User: The target is the Carrier domain-containing protein from Yersiniaceae.

Target sequence: MALLSLDALTEIIRHYFISSDKSLPEAFNVDTDLFSSGLLDSLNTVEFVIYLEETLNKEIHIGDFSISAIKNINSVYDSYILEQAEG

Starting minibinder sequence: SNIYANMTTEELREAMQKAVREGVAALAQVVKEAKEKKIPPDVLFLKEILVIWSYFHQVQRIGREGGNRALYEEIREEMKRKFRAVEDEAAANN

The predicted pose of the binder on its target:
Amino acid sequence: MALLSLDALTEIIRHYFISSDKSLPEAFNVDTDLFSSGLLDSLNTVEFVIYLEETLNKEIHIGDFSISAIKNINSVYDSYILEQAEG
Amino acid sequence: SNIYANMTTEELREAMQKAVREGVAALAQVVKEAKEKKIPPDVLFLKEILVIWSYFHQVQRIGREGGNRALYEEIREEMKRKFRAVEDEAAANN
């Protein structure tokens, strides 16, 4: 089973924020904190999670959701790409 | 069973708009209670996410089960604007 690469995930998420009319921080990378950078607030976090579910073809249960799982792109990768490979 | 499968577009819209109204009221209540009870900002942030998420999922489900993705997308934008208004009003009153 082929895994989505970290580089591919990064481009998917970069494109998502650009398409949402967000200005990316100058040094936007896999460690950029999506909350403290101002990219995510309470409302658009929900939109982002729904986008991730659709894009990754993965169900994220509201009872299992953790803000730390989407703190940055590395966390998204670890939580929703690598976790799938371990199943 | 899928109660939305036989609904007209007008019936689906009313079902979705009811969920929007309920979600707006729920979010406004969360914000009001947080101010009154001095709920910590990180706890409030999570509570807001959970309310917003549950109502987005409800509207999304109605659109999926009713077979009307275009209506879901229209109502989702309406719901986004209304939730944003609740958040903006709360910030202005602090």

Reply: All structures and binding effects described here come from computer prediction rather than laboratory measurement.

User: The first step is Ile49Met+Leu50Tyr. Is this variant predicted to bind better or worse than the starting design?

Reply: Neither; predicted binding is about the same. On the binder's second helix, Met49 keeps isoleucine's contacts with target Thr45 and Ile67 but trades Ser42 for Phe65. Tyr50 rests against target Ile62, as leucine does. The starting design remains the parent sequence.

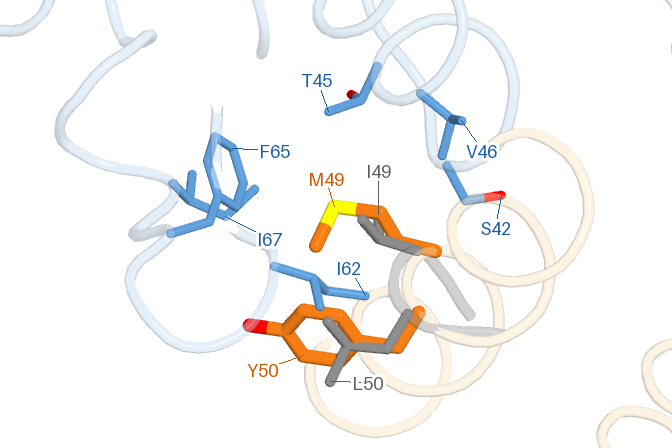
Ile49Met+Leu50Tyr near target Thr45, Ile62, Phe65 and Ile67, with old side chains gray, new ones orange and target residues blue. Dashes in these pictures mark polar contacts in a single prediction; a bond that most other predictions lack is treated as absent in the text.

User: True or false: Phe83His+Arg84Val strengthens predicted binding.

Reply: False; predicted binding gets far weaker, and the model cannot place the binder reliably. Both original residues, on the third helix, lean on target Leu43, and Arg84 forms a salt bridge with target Asp41. Losing these may matter, but neither mutation can be singled out.

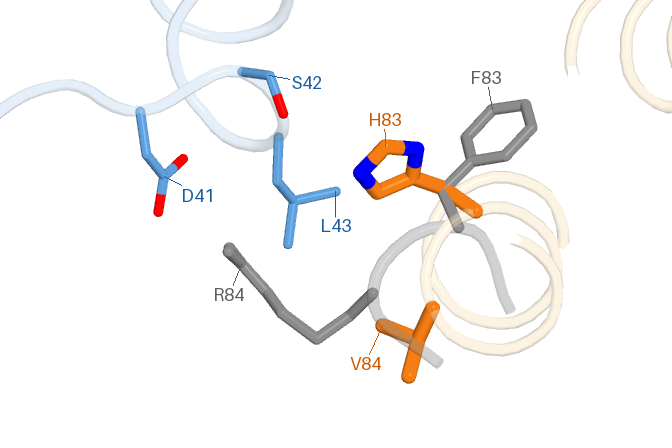
Phe83His+Arg84Val near target Asp41, Ser42 and Leu43.

User: After Leu50Met, how well is the binder expected to bind?

Reply: Probably about as well as before. Methionine takes over leucine's contact with target Ile62, apparently an even exchange of nonpolar side chains.

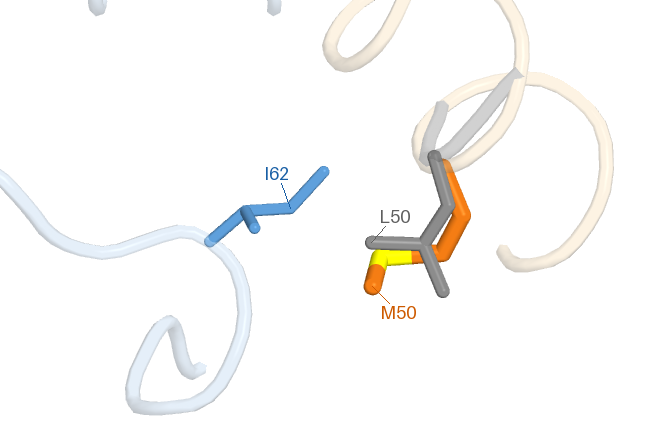
Leu50Met beside target Ile62.

User: Determine whether predicted binding rises after Phe45His.

Reply: No, it stays flat. Phe45, on the second helix, sits against target Phe35, Asp41, Ser42 and Ile67. Histidine instead makes a hydrogen bond to Ser42, which may offset the lost packing.

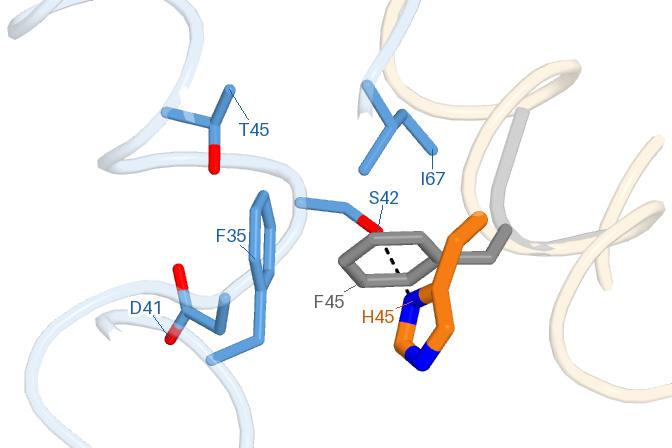
Phe45His among target Phe35, Asp41, Ser42 and Ile67.

User: In modelled binding, is Ala5Leu+Ile52Met an improvement or a regression?

Reply: An improvement, and it becomes the parent sequence. Position 5, in a loop, has no lasting target contact either way. On the second helix, Ile52 touches target Leu43 and Val46, while Met52 touches Ser42 and Leu43. Flexible methionine may fit better, though the two mutations are not tested separately.

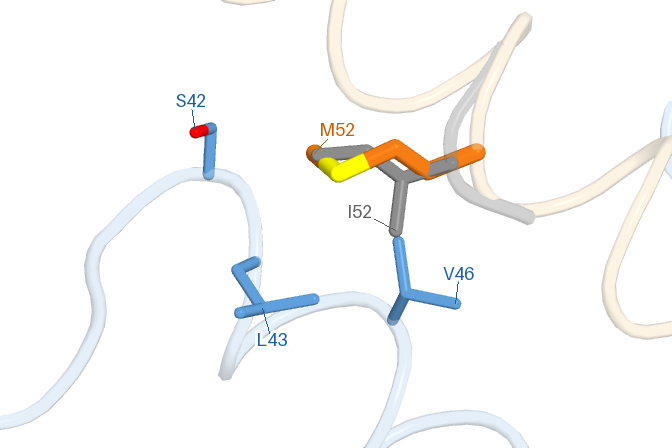
Ile52Met near target Ser42, Leu43 and Val46.

User: Is Phe56Leu predicted to strengthen or weaken binding?

Reply: It is predicted to weaken it. Phe56, further along that helix, covers target Leu43, Val46 and Ile50. Leucine keeps the last two and misses Leu43, although that loss alone may not explain the drop.

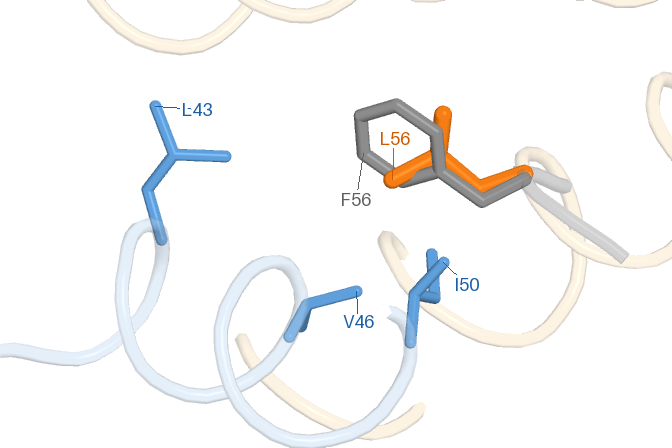
Phe56Leu facing target Leu43, Val46 and Ile50.

User: Would Glu87Leu be expected to bind better or worse than the parent sequence?

Reply: Better; predicted binding improves, and the mutation is carried forward. Glu87, on the third helix, only grazes target Ser42 in the parent sequence, and leucine brushes both Ser42 and Leu43. The contacts are faint, but an uncharged side chain plausibly suits the neighborhood of greasy Leu43 and acidic Asp41.

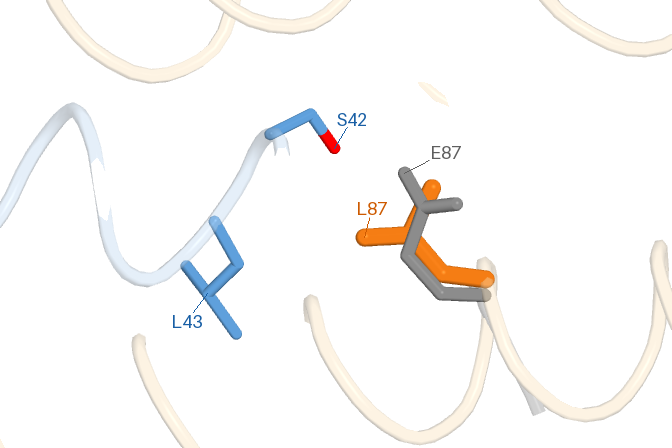
Glu87Leu beside target Ser42 and Leu43.

User: True or false: Ile49His+Leu87Phe strengthens predicted binding.

Reply: False; predicted binding falls sharply, with no dependable bound arrangement. Ile49 nestles among target Ser42, Thr45, Val46 and Ile67, where a polar ring may fit poorly. Phenylalanine also adds bulk where Leu87 skims Ser42 and Leu43, so the cause is uncertain.

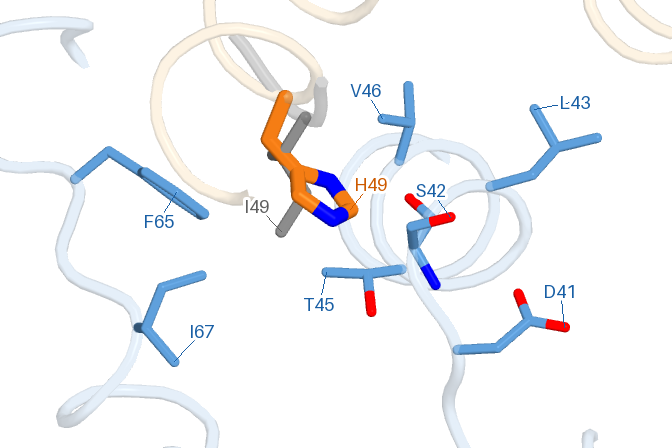
Ile49His near target Ser42, Thr45, Val46 and Ile67.

User: After Trp53Leu, how well is the binder expected to bind?

Reply: Probably better than before, so this becomes the parent sequence. Trp53, on the second helix, contacts target Val46, Val49, Ile60, Ile62 and Phe65. Leucine gives up Ile60 and Phe65 but gains target Ile50. Binder Met52 now also reaches Val46, and binder His57 hydrogen-bonds to target Glu53. The smaller side chain may let the helix settle more snugly.

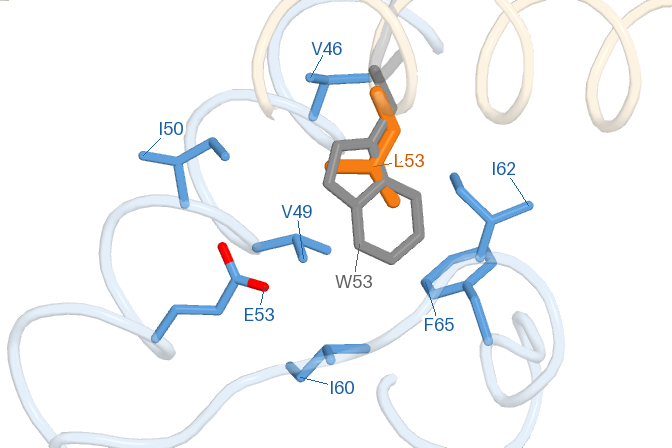
Trp53Leu among target Val46, Val49, Ile50 and Ile62.

User: Determine whether predicted binding rises after Phe45Asn+Met52Ile.

Reply: No, it falls. Asn45 hydrogen-bonds to the backbone of target Ser42 but leaves Phe35, Asp41 and Ile67, while Ile52 loses methionine's contact with Ser42. Binder Leu46 and Ile49 also shed nonpolar contacts. Since histidine is tolerated at 45 and this step undoes Ile52Met, asparagine need not be the cause.

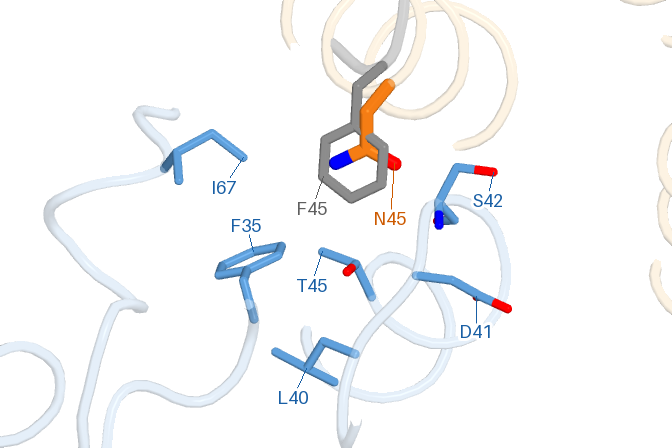
Phe45Asn near target Phe35, Asp41, Ser42 and Ile67.

User: In modelled binding, is Tyr72Ala+Arg84Phe an improvement or a regression?

Reply: A regression. On the third helix, alanine loses Tyr72's light touch on target Ile50 and Glu54. Phe84 still meets target Leu43 but cannot form arginine's salt bridge with Asp41. That bridge seems the likelier loss, though neither mutation is isolated.

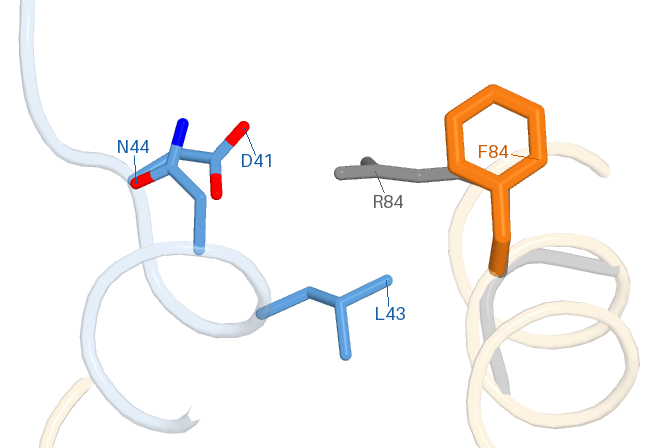
Arg84Phe near target Asp41, Leu43 and Asn44.

User: Is Ile49Arg predicted to strengthen or weaken binding?

Reply: It is predicted to weaken it greatly. Arginine keeps target Thr45, Val46 and Phe65 but loses Ser42 and Ile67. Binder Phe45 and Leu46 also come away from Ile67. A long, charged side chain probably disrupts this largely nonpolar patch, despite a new hydrogen bond from binder Tyr72 to target Glu54.

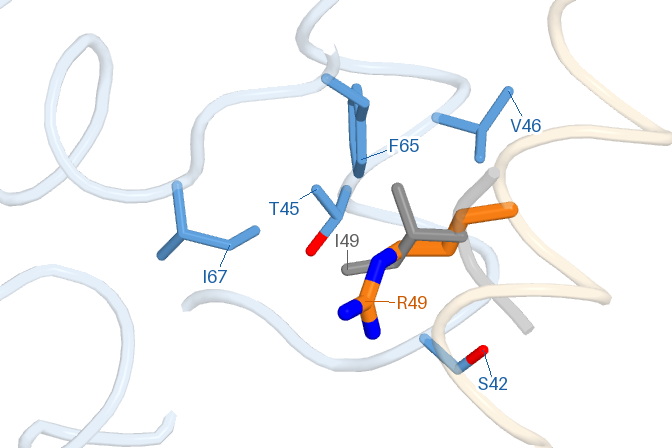
Ile49Arg among target Thr45, Val46, Phe65 and Ile67.

User: Would Leu53Ala+Lys80Asn be expected to bind better or worse than the parent sequence?

Reply: Worse; predicted binding drops steeply. Ala53 retains target Val46 and Ile62 but no longer reaches Val49 or Ile50. On the third helix, Lys80's salt bridge with target Glu47 becomes a hydrogen bond from asparagine. Binder Leu46 and Ile49 also lose target Phe65. Thinner packing and the missing charge could both contribute.

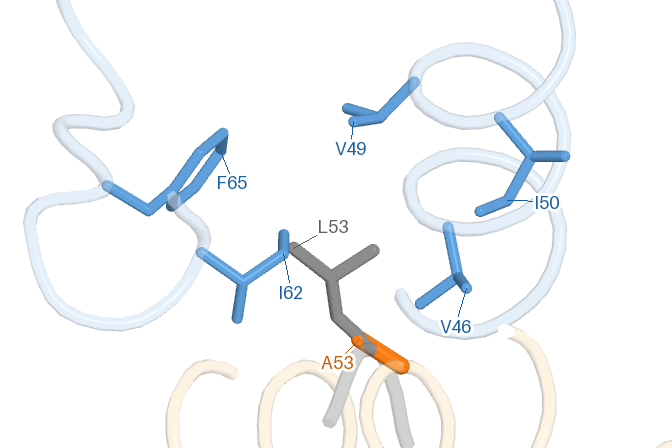
Leu53Ala facing target Val46, Val49, Ile50 and Ile62.

User: True or false: Phe56Ala strengthens predicted binding.

Reply: False; predicted binding is essentially unchanged. Alanine loses target Leu43 and only skims Val46 and Ile50, while binder Arg76 replaces Lys80 in the salt bridge with target Glu47. The contacts do not explain why alanine is tolerated when leucine, in an earlier parent sequence, is not.

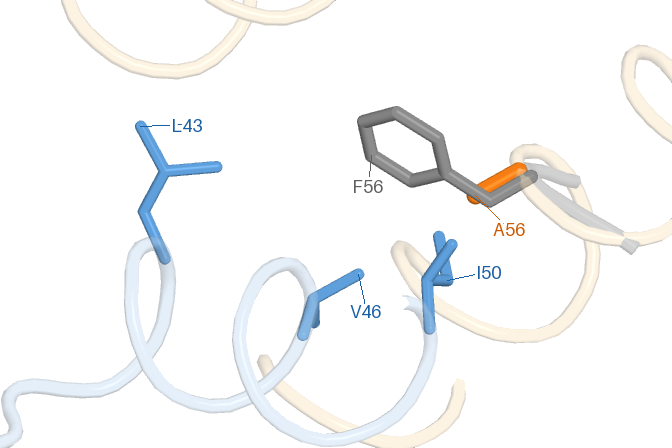
Phe56Ala facing target Leu43, Val46 and Ile50.

User: After Leu50Ala, how well is the binder expected to bind?

Reply: Probably less well than before. Leu50 lightly touches target Ile62 and Phe65, and alanine brushes only Ile62. Binder Leu46 also loses Phe65, and Ile49 loses Ile67. With methionine and tyrosine tolerated earlier, bulk here may support the neighboring contacts.

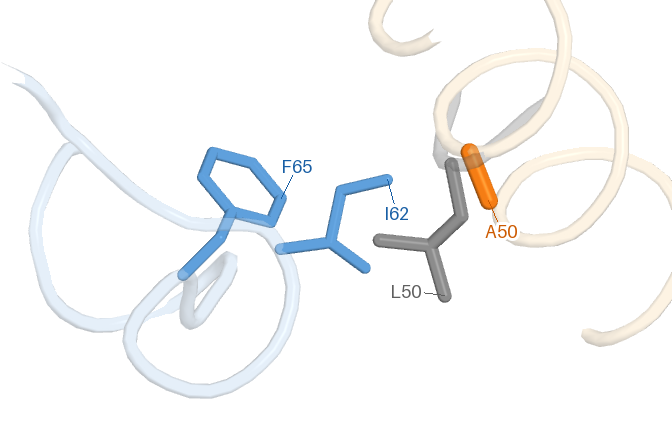
Leu50Ala near target Ile62 and Phe65.

User: Determine whether predicted binding rises after Ile49Leu.

Reply: No, it falls a long way. Leucine holds target Thr45 and Phe65 but loses Ser42, Val46 and Ile67, and binder Leu46 and Glu48 lose packing too. Leucine and isoleucine are equal in size and both nonpolar, so shape appears to matter. Unbranched methionine, tolerated earlier alongside Leu50Tyr, may adapt more readily.

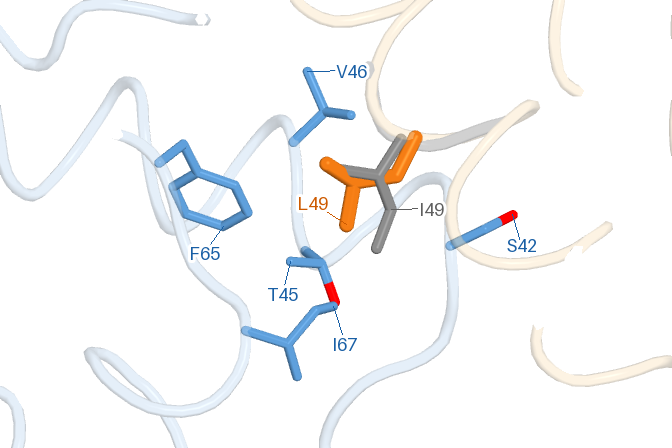
Ile49Leu among target Ser42, Thr45, Val46, Phe65 and Ile67.

User: In modelled binding, is Tyr72Arg an improvement or a regression?

Reply: Neither; it performs on par. Arginine makes no lasting contact where tyrosine grazes target Ile50 and Glu54. Binder Arg69 loses its salt bridge with Glu54, and binder Glu73 comes near that like charge, apparently at little net cost.

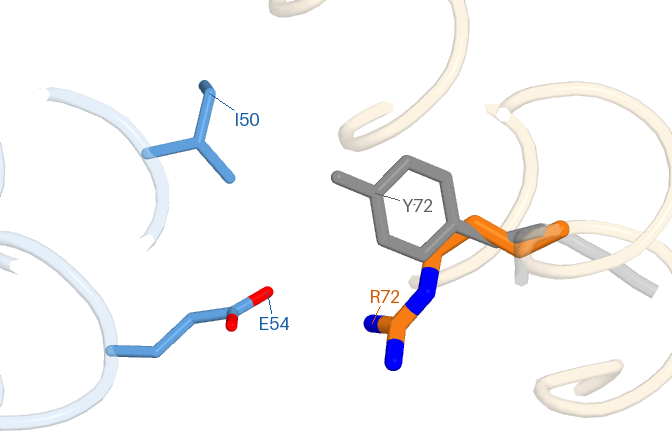
Tyr72Arg near target Ile50 and Glu54.

User: Is Phe45Leu+Arg69Tyr predicted to strengthen or weaken binding?

Reply: Neither; predicted binding stays about the same. Leu45 preserves the packing against target Phe35, Ser42 and Ile67, dropping only Asp41. On the third helix, Tyr69 replaces arginine's salt bridge to target Glu54 with a hydrogen bond. Each seems an adequate substitute.

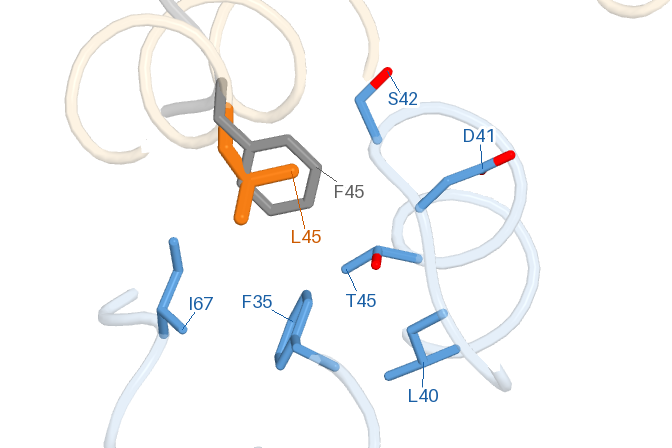
Phe45Leu near target Phe35, Asp41, Ser42 and Ile67.

User: Which design comes out best overall?

Reply: The one carrying Ala5Leu+Ile52Met+Trp53Leu+Glu87Leu. It is predicted to bind far better than the starting design, with a confidently modelled interface.

Its sequence is: SNIYLNMTTEELREAMQKAVREGVAALAQVVKEAKEKKIPPDVLFLKEILVMLSYFHQVQRIGREGGNRALYEEIREEMKRKFRAVLDEAAANN

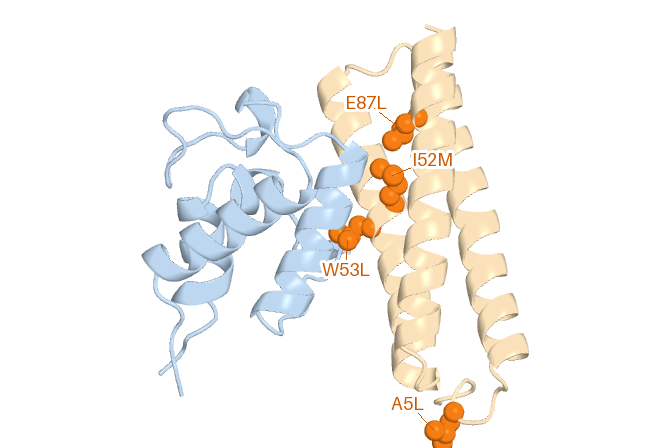
The final complex, with the target pale blue, the binder pale orange and side chains that differ from the start as orange spheres.

User: What does this target want from a binder?

Reply: The predictions favor a well-fitted nonpolar face on the binder's second helix, covering target Leu43, Val46, Val49, Ile50, Ile62, Phe65 and Ile67. Binder position 49 appears the most demanding and favors isoleucine. Position 53 prefers leucine to tryptophan, 50 wants more bulk than alanine, and methionine at 52 is supported, though only through paired mutations. Positions 45, 69 and 72 accept some variety, while 56 tolerates phenylalanine or alanine.

On the third helix, the predictions favor leucine over glutamate at 87. They also suggest keeping Phe83 against target Leu43, and Lys80 and Arg84 opposite target Glu47 and Asp41, although these three change only in pairs of mutations. The clearest things to avoid are arginine or leucine at 49, alanine at 50 and leucine at 56. Histidine at 49, alanine at 53 and removing the charge at 80 or 84 also look risky.